# Fitting a minibinder to a fibronectin type III domain protein

The surface this binder covers is the exposed edge of a beta sheet, with hydrophobic side chains along it and polar ones nearby. It belongs to a fibronectin type III domain-containing protein from Bacteroidota.

Target: MIKFTAFVVIVALRIMYQPSPAQKDIAPFASPSPLPTTTISAPAKLISIDGSIKNNKVILNWEVGDNETADQFEVEKSTDGKNYIMAALVFGTDKSETDKYQFYEKAGSQRFLYRIKLINKDRKTEYSTVVEINPNV

Starting binder, 92 residues: QLLFKNKIFIFILFINGVDYVLTLKPSDNIGEMKGDDGKIVTFYQLDADGYKLNEDGEFVLEQEFQVVYNEDQEEDAPERVKRTVEEKLAAQ

Modelled complex:
């Protein structure tokens, strides 16, 4: 049922998106050491995180240094500090130097621990410190 | 003001033997943040729902999350989410 209806949508998307299917490059047999141009891109770093409840919403803010190398962030939340689920996926801005990010969600009655998982463009990951949000205080 | 968004994105994925449906719908949440230069940056959100096909042939809601992006990312955001979900499913 759903598979047949979605078939038309999938076909349309595939026609508009055609990834390159083949790689034919022949690797050089030697590792020549041409004069390398070394570009140092410092990996993005989580500087700070804070959070609060305002107008029945959880508000998280975090700051990122060397931001141009940040790819995306996952906002994770937990009730026990051990099992985290992803509450949000947040895309990096590509702005250089320092940048700031924000996330909202509706505050319920449940206490949560929040952290930010930074995913760098080189695929390395880093976690923020944990912020506790307790709507019952 | 009417906050309806007209576009819903549906991705049908088959990863590690699992049929999965990802839907992205516009969210009513719009975030604004003042940058260091005093200019306002607008962040948009999508409601993302992930459904997994169970053995009884029913799609069961497995995941709910938000996607946050700015104006420069609107065109790319659905595909970026799809890729992230594909990677997570492949890692299971």
């Amino acid at each position: 049922m759903i598979k047949f209806t979605a078939f038309v949508v999938i076909v349309a998307l595939r026609i508009m998106y055609q990834p390159s299917p083949a790689q034919k490059d022949i690797a050089p047999f030697a590792s020549p050491s041409p004069l390398p141009t070394t570009t140092i891109s410092a990996p993005a770093k989580l500087i700070s995180i804070d959070g609060s409840i305002k107008n029945n919403k959880v508000i998280l803010n975090w700051e990122v240094g060397d931001n141009e190398t940040a790819d995306q962030f996952e906002v994770e939340k937990s009730t026990d500090g051990k099992n985290y689920i992803m509450a949000a996926l947040v895309f990096g801005t590509d702005k250089s130097e320092t940048d700031k990010y924000q996330f909202y969600e509706k505050a319920g009655s449940q206490r949560f621990l929040y952290r930010i998982k930074l995913i760098n463009k080189d695929r390395k990951t880093e976690y923020s410190t944990v912020v506790e949000i307790n709507p019952n205080v | 003001q009417l906050l309806f968004k007209n576009k819903i994105f549906i991705f049908i994925l088959f990863i590690n033997g699992v049929d999965y449906v990802l839907t992205l719908k516009p969210s009513d949440n719009i975030g604004e943040m003042k940058g260091d230069d005093g200019k306002i940056v607008t962040f948009y959100q999508l409601d993302a729902d992930g459904y997994k096909l169970n053995e009884d042939g029913e799609f069961v809601l497995e995941q709910e999350f938000q996607v946050v992006y700015n104006e420069d990312q609107e065109e790319d955001a659905p595909e970026r989410v799809k890729r992230t979900v594909e990677e997570k499913l492949a890692a299971q």

Binder strand 5 runs alongside the target's edge, with Q66 and V68 hydrogen bonding to the backbone of target A87, L89 and F91. The binder's helix lies over target L89 and F91 and reaches the polar D71, Q72 and E74.

Every structure and binding outcome here is a computer prediction, not a measurement. Each design mutates the parent sequence, meaning the best one so far.

## F43Y and E87N

If F43Y and E87N are made, the binder is predicted to bind about equally well. On strand 4, position 43 trades glancing contact with target T93 and K100 for equally faint contact with Q102 and Y104. Helix position 87 only brushes target R123 either way. The parent stays.

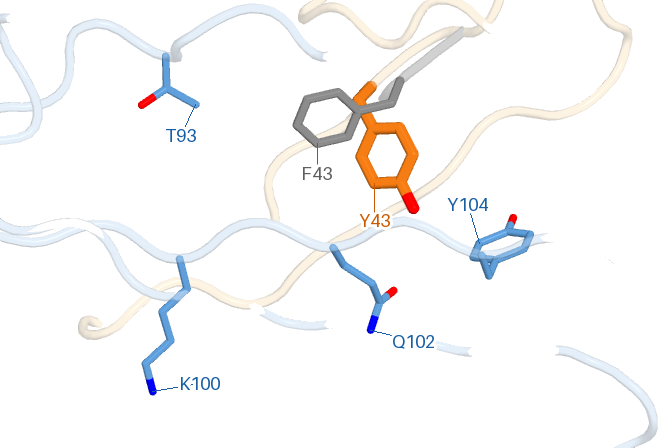
F43Y near target T93, K100, Q102 and Y104, with the old side chain gray, the new one orange and target residues blue. These views use one predicted model apiece and draw its polar contacts as dashes; the text counts only contacts that most of the models share.

## G31T and Q63H

The sequence containing G31T and Q63H is predicted to bind more tightly. On strand 3, glycine only grazes target Y104, whereas threonine has a side chain to rest against Q102. On strand 5, histidine turns a faint contact with target M86 into packing and a hydrogen bond to its backbone. Either could explain the gain, and both are carried forward.

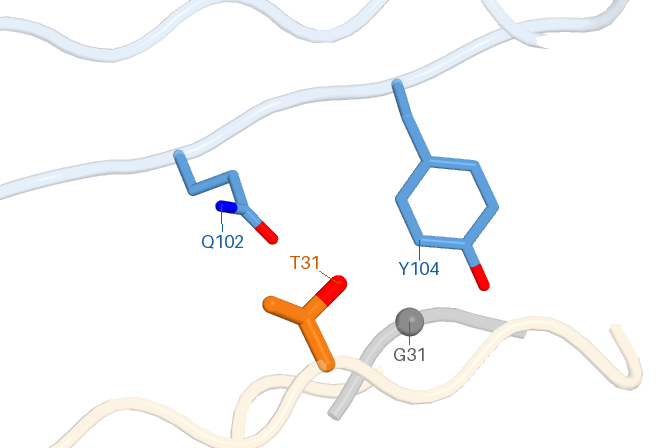
G31T beside target Q102 and Y104.

## F65L and K88Q

The binder bearing F65L and K88Q is expected to stick far worse than the parent. L65, on strand 5, still meets target M86 but swaps A87 for A88. Helix residue 88 loses its salt bridge to target E74 and most of its contact with M86. Losing the ring, the charge or both could be responsible.

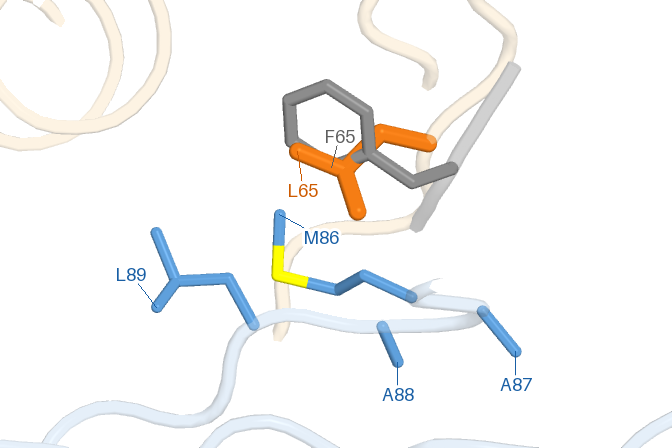
F65L beside target M86, A87, A88 and L89.

## G57E and F59L

With G57E and F59L, predicted binding is about the same, and the parent stays. F59, early in strand 5, pairs with the backbone of target F4 and lies against F4, A6 and I10. Neither new residue keeps a steady contact, suggesting that this hold on the target's N-terminal segment is dispensable.

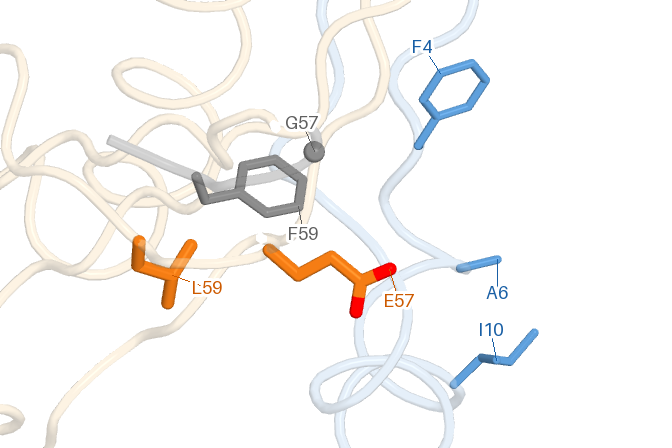
F59L and G57E near target F4, A6 and I10.

## F43W and V68T

The sequence containing F43W and V68T binds more loosely in the prediction. Tryptophan keeps target T93 and adds Y101. T68 retains the backbone bonds and the contact with target V90, so the local contacts show no clear loss. One possibility is that its hydroxyl suits this hydrophobic spot poorly.

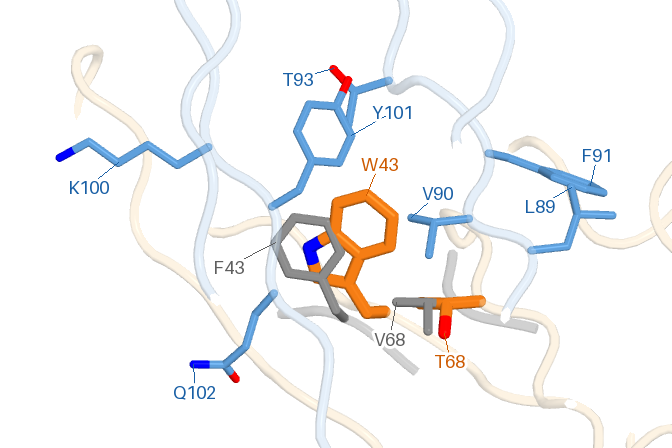
V68T and F43W among target L89, V90, F91, T93, K100, Y101 and Q102.

## V67T and A77Q

The binder bearing V67T and A77Q is predicted to stick worse than the parent, in a shifted pose. V67 sits against target F91, while the similarly shaped but polar threonine only skims L89. Helix position 77 keeps touching F91. Both mutations bring polar groups toward an aromatic ring, which may be the cost.

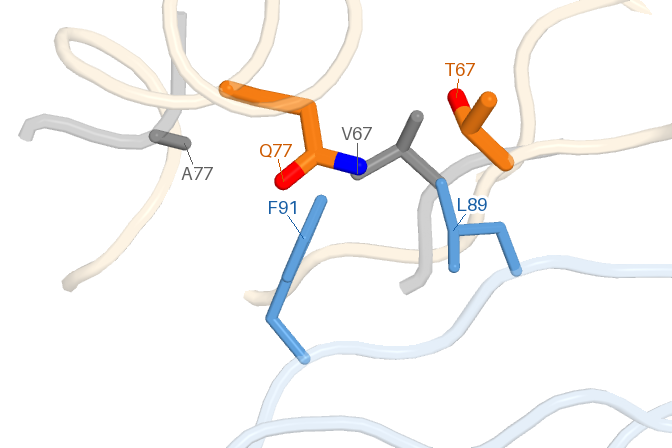
V67T and A77Q beside target L89 and F91.

## N29S and E64Q

If N29S and E64Q are made, the binder is expected to bind worse. Loop residue 29 still lies against target Y104, and strand residue 64 still grazes M86. Some N-terminal target contacts vanish, but those seemed dispensable earlier, so the drop has no clear explanation.

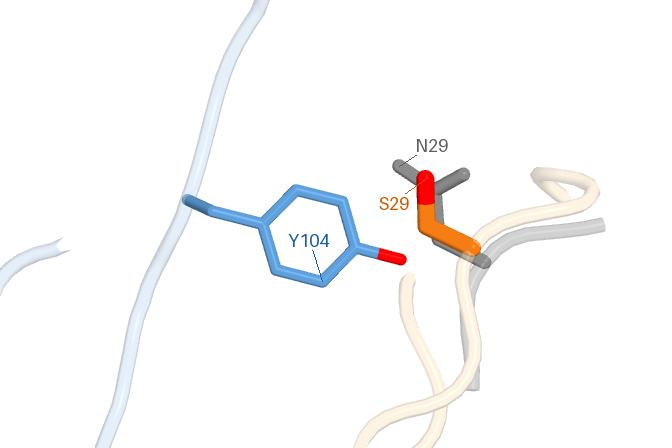
N29S beside target Y104.

## V68L and Q73N

The sequence containing V68L and Q73N is modelled as binding more tightly. Leucine preserves the strand pairing and the contact with target V90, and its longer side chain also reaches F103. In the loop, N73 touches target F91 and bonds to the G92 backbone just as glutamine does.

The pose shifts, bringing binder F43 against target Y101 and letting binder Q66 and N70 bond to the backbone of target Y104 and G92, respectively. Leucine's reach is a plausible cause, though it is not tested alone. Both mutations join the parent sequence.

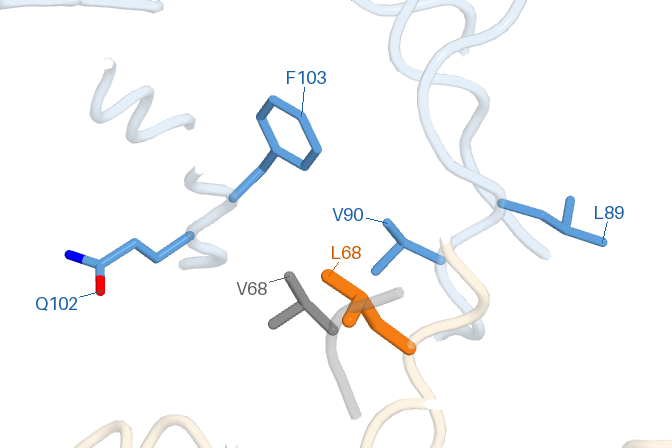
V68L among target L89, V90, Q102 and F103.

## F59L and V67P

The binder bearing F59L and V67P is predicted to stick far worse, with no reliable placement on the target. F59 has no steady contact in this parent, and leucine was tolerated there earlier. Suspicion falls on proline, which replaces a valine touching target F91 and, lacking a backbone NH, probably distorts the pairing strand.

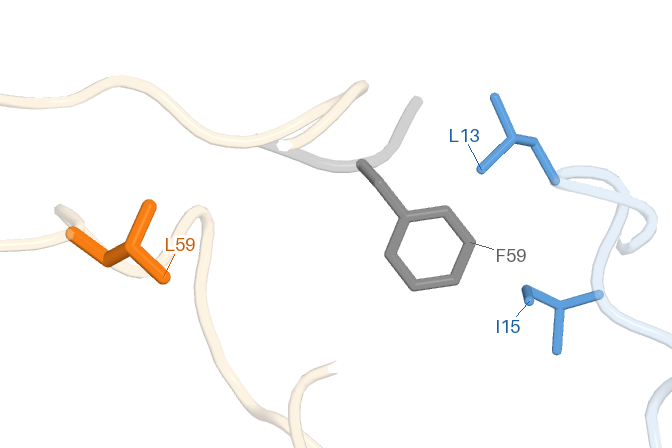
F59L near target L13 and I15, with the variant laid onto the parent's pose.

## N70S and R80I

Making N70S and R80I leaves predicted binding about the same. Loop residue 70 loses its bond to target G92. On the helix, isoleucine gives up arginine's salt bridge to target D71 and hydrogen bonds to D71 and Q72, but still covers F91. New backbone bonds from binder I30 and K34 may compensate. The parent stays.

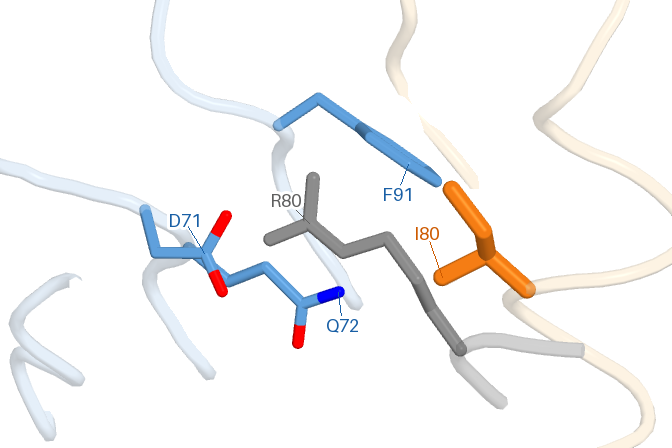
R80I beside target D71, Q72 and F91.

## V41K and Q66I

The sequence containing V41K and Q66I is expected to bind about as tightly, and is not kept. K41, on strand 4, only brushes target T93 and D99. I66 loses the bond to target Y104 but keeps its packing on A88 and F103 and its strand pairing, which needs only backbone atoms.

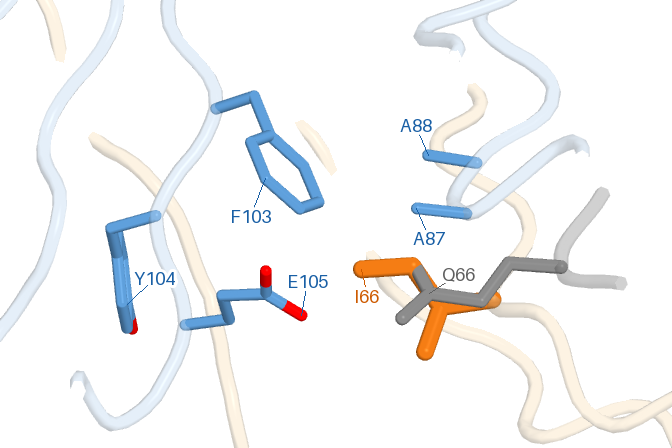
Q66I near target A87, A88, F103, Y104 and E105.

## V67M and E79F

The binder bearing V67M and E79F sticks far worse in the prediction, and its position becomes uncertain. Methionine may be too long for valine's place against target F91. Helix residue E79 has no steady target contact, but a phenylalanine there could disturb the binder itself.

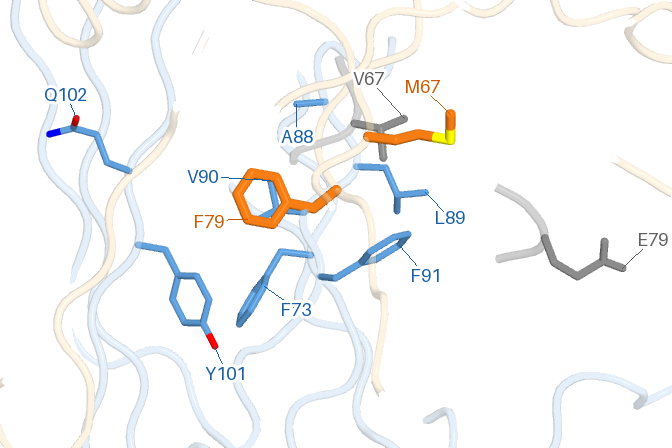
E79F and V67M, laid onto the parent's pose, with target F73, A88, L89, V90, F91, Y101 and Q102.

## V41T and L53R

If V41T and L53R are made on strand 4, the binder should bind about equally well, by prediction. T41 gains a hydrogen bond to target K95, while position 53 stays out of steady contact. The pose shifts, placing binder D72 near target D94, where repulsion may offset new hydrogen bonds. The parent stays.

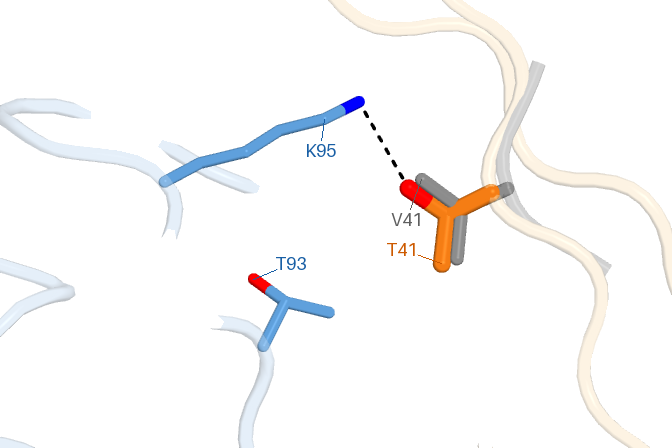
V41T near target T93 and K95.

## R80I and E87P

The sequence containing R80I and E87P is predicted to bind far more loosely, without a dependable pose. R80I was tolerated alongside N70S, which points toward the proline. E87 hardly contacts target R123, but proline there probably disrupts the helix that presents binder T84 and K88.

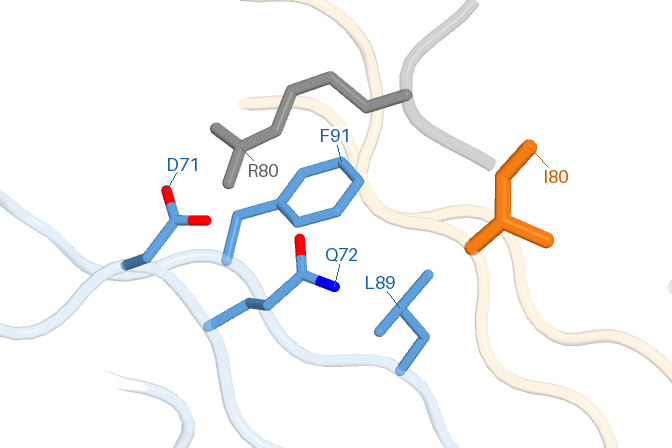
R80I, laid onto the parent's pose, near target D71, Q72, L89 and F91.

## R80F and V81W

The binder bearing R80F and V81W is expected to stick far worse than the parent. Both new rings meet target F91, and the bonds from position 80 to target D71 and Q72 disappear. R80I lost those too without a net penalty when paired with N70S, so excess bulk under the helix seems the likelier problem.

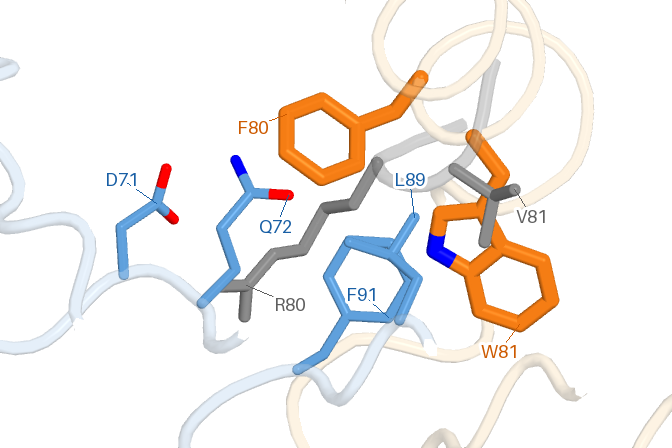
R80F and V81W beside target D71, Q72, L89 and F91.

## F65L and L68F

With F65L and L68F, predicted binding is far worse. Both positions keep their contacts and add target A88, but the pose shifts, and binder T31 and H63 lose their hold on target Q102 and M86. Phenylalanine may overfill position 68, although F65L has now appeared in both of its designs with a large loss.

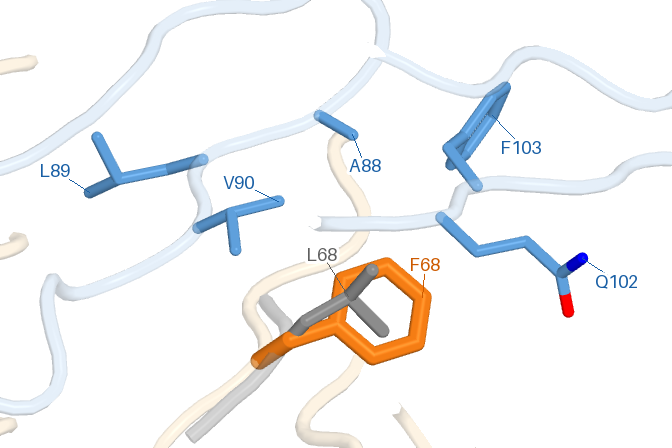
L68F among target A88, L89, V90, Q102 and F103.

## K7Q and K82E

The sequence containing K7Q and K82E is modelled as binding far more loosely, with no trustworthy pose. Neither loop residue K7 nor helix residue K82 steadily touches the target, so contacts do not explain this. The change in charge might affect the binder's own fold.

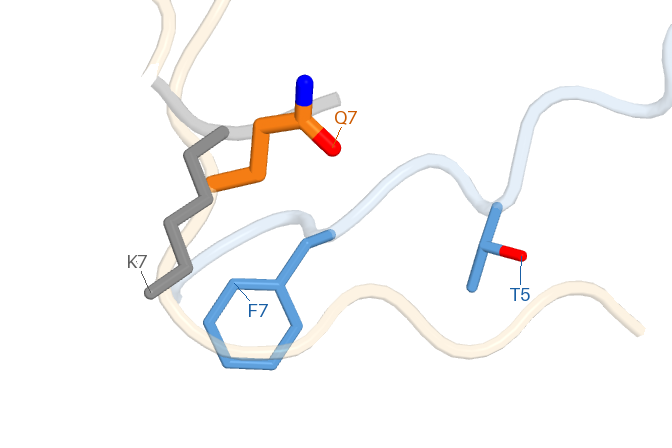
K7Q near target T5 and F7, with the variant laid onto the parent's pose.

## K39D and N73D

The binder bearing K39D and N73D is predicted to stick about as well as the parent, which stays. D39, on strand 4, grazes target K95. D73 still touches target F91 but loses the G92 bond, plausibly because aspartate's side chain cannot donate one. Salt bridges from binder D36 and D37 to target K100 and K95 may balance this.

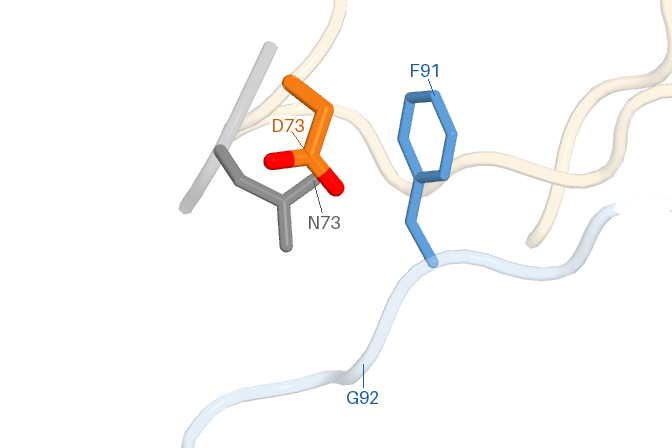
N73D beside target F91 and G92.

## The best design

The best design carries G31T, Q63H, V68L and Q73N. It is predicted to bind far better than the start, with a confidently modelled interface.

Final binder: QLLFKNKIFIFILFINGVDYVLTLKPSDNITEMKGDDGKIVTFYQLDADGYKLNEDGEFVLEHEFQVLYNEDNEEDAPERVKRTVEEKLAAQ

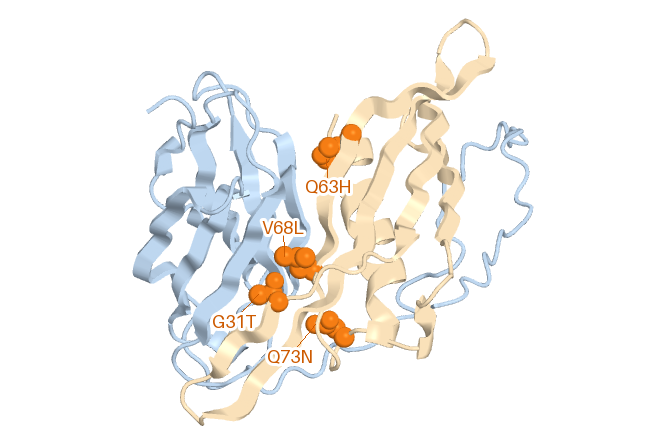
The final complex, with the target pale blue, the binder pale orange and side chains that differ from the start as orange spheres.

## What this target wants

The predictions favor an unbroken binder strand whose positions 66 and 68 pair with target A87, L89 and F91. Position 66 accepts glutamine or isoleucine, while 68 does best with leucine, reaching target V90 and F103. Around target F91, they favor compact hydrophobic residues: valine at 67 and 81, and alanine at 77.

Near target M86, the favored set is binder H63, F65 and K88, the last also pairing with target E74. Binder T31 against target Q102 and N73 against F91 and G92 complete the best design. The polar bonds of binder R80 appear replaceable, and extra peripheral bonds bring no clear predicted gain.

The predictions argue against proline in the pairing strand or helix, threonine at 67 or 68, leucine at 65, large rings at 68, 80 and 81, and removing the lysines at 7 and 82 together. Because the mutations come in pairs, these preferences for individual positions remain inferences.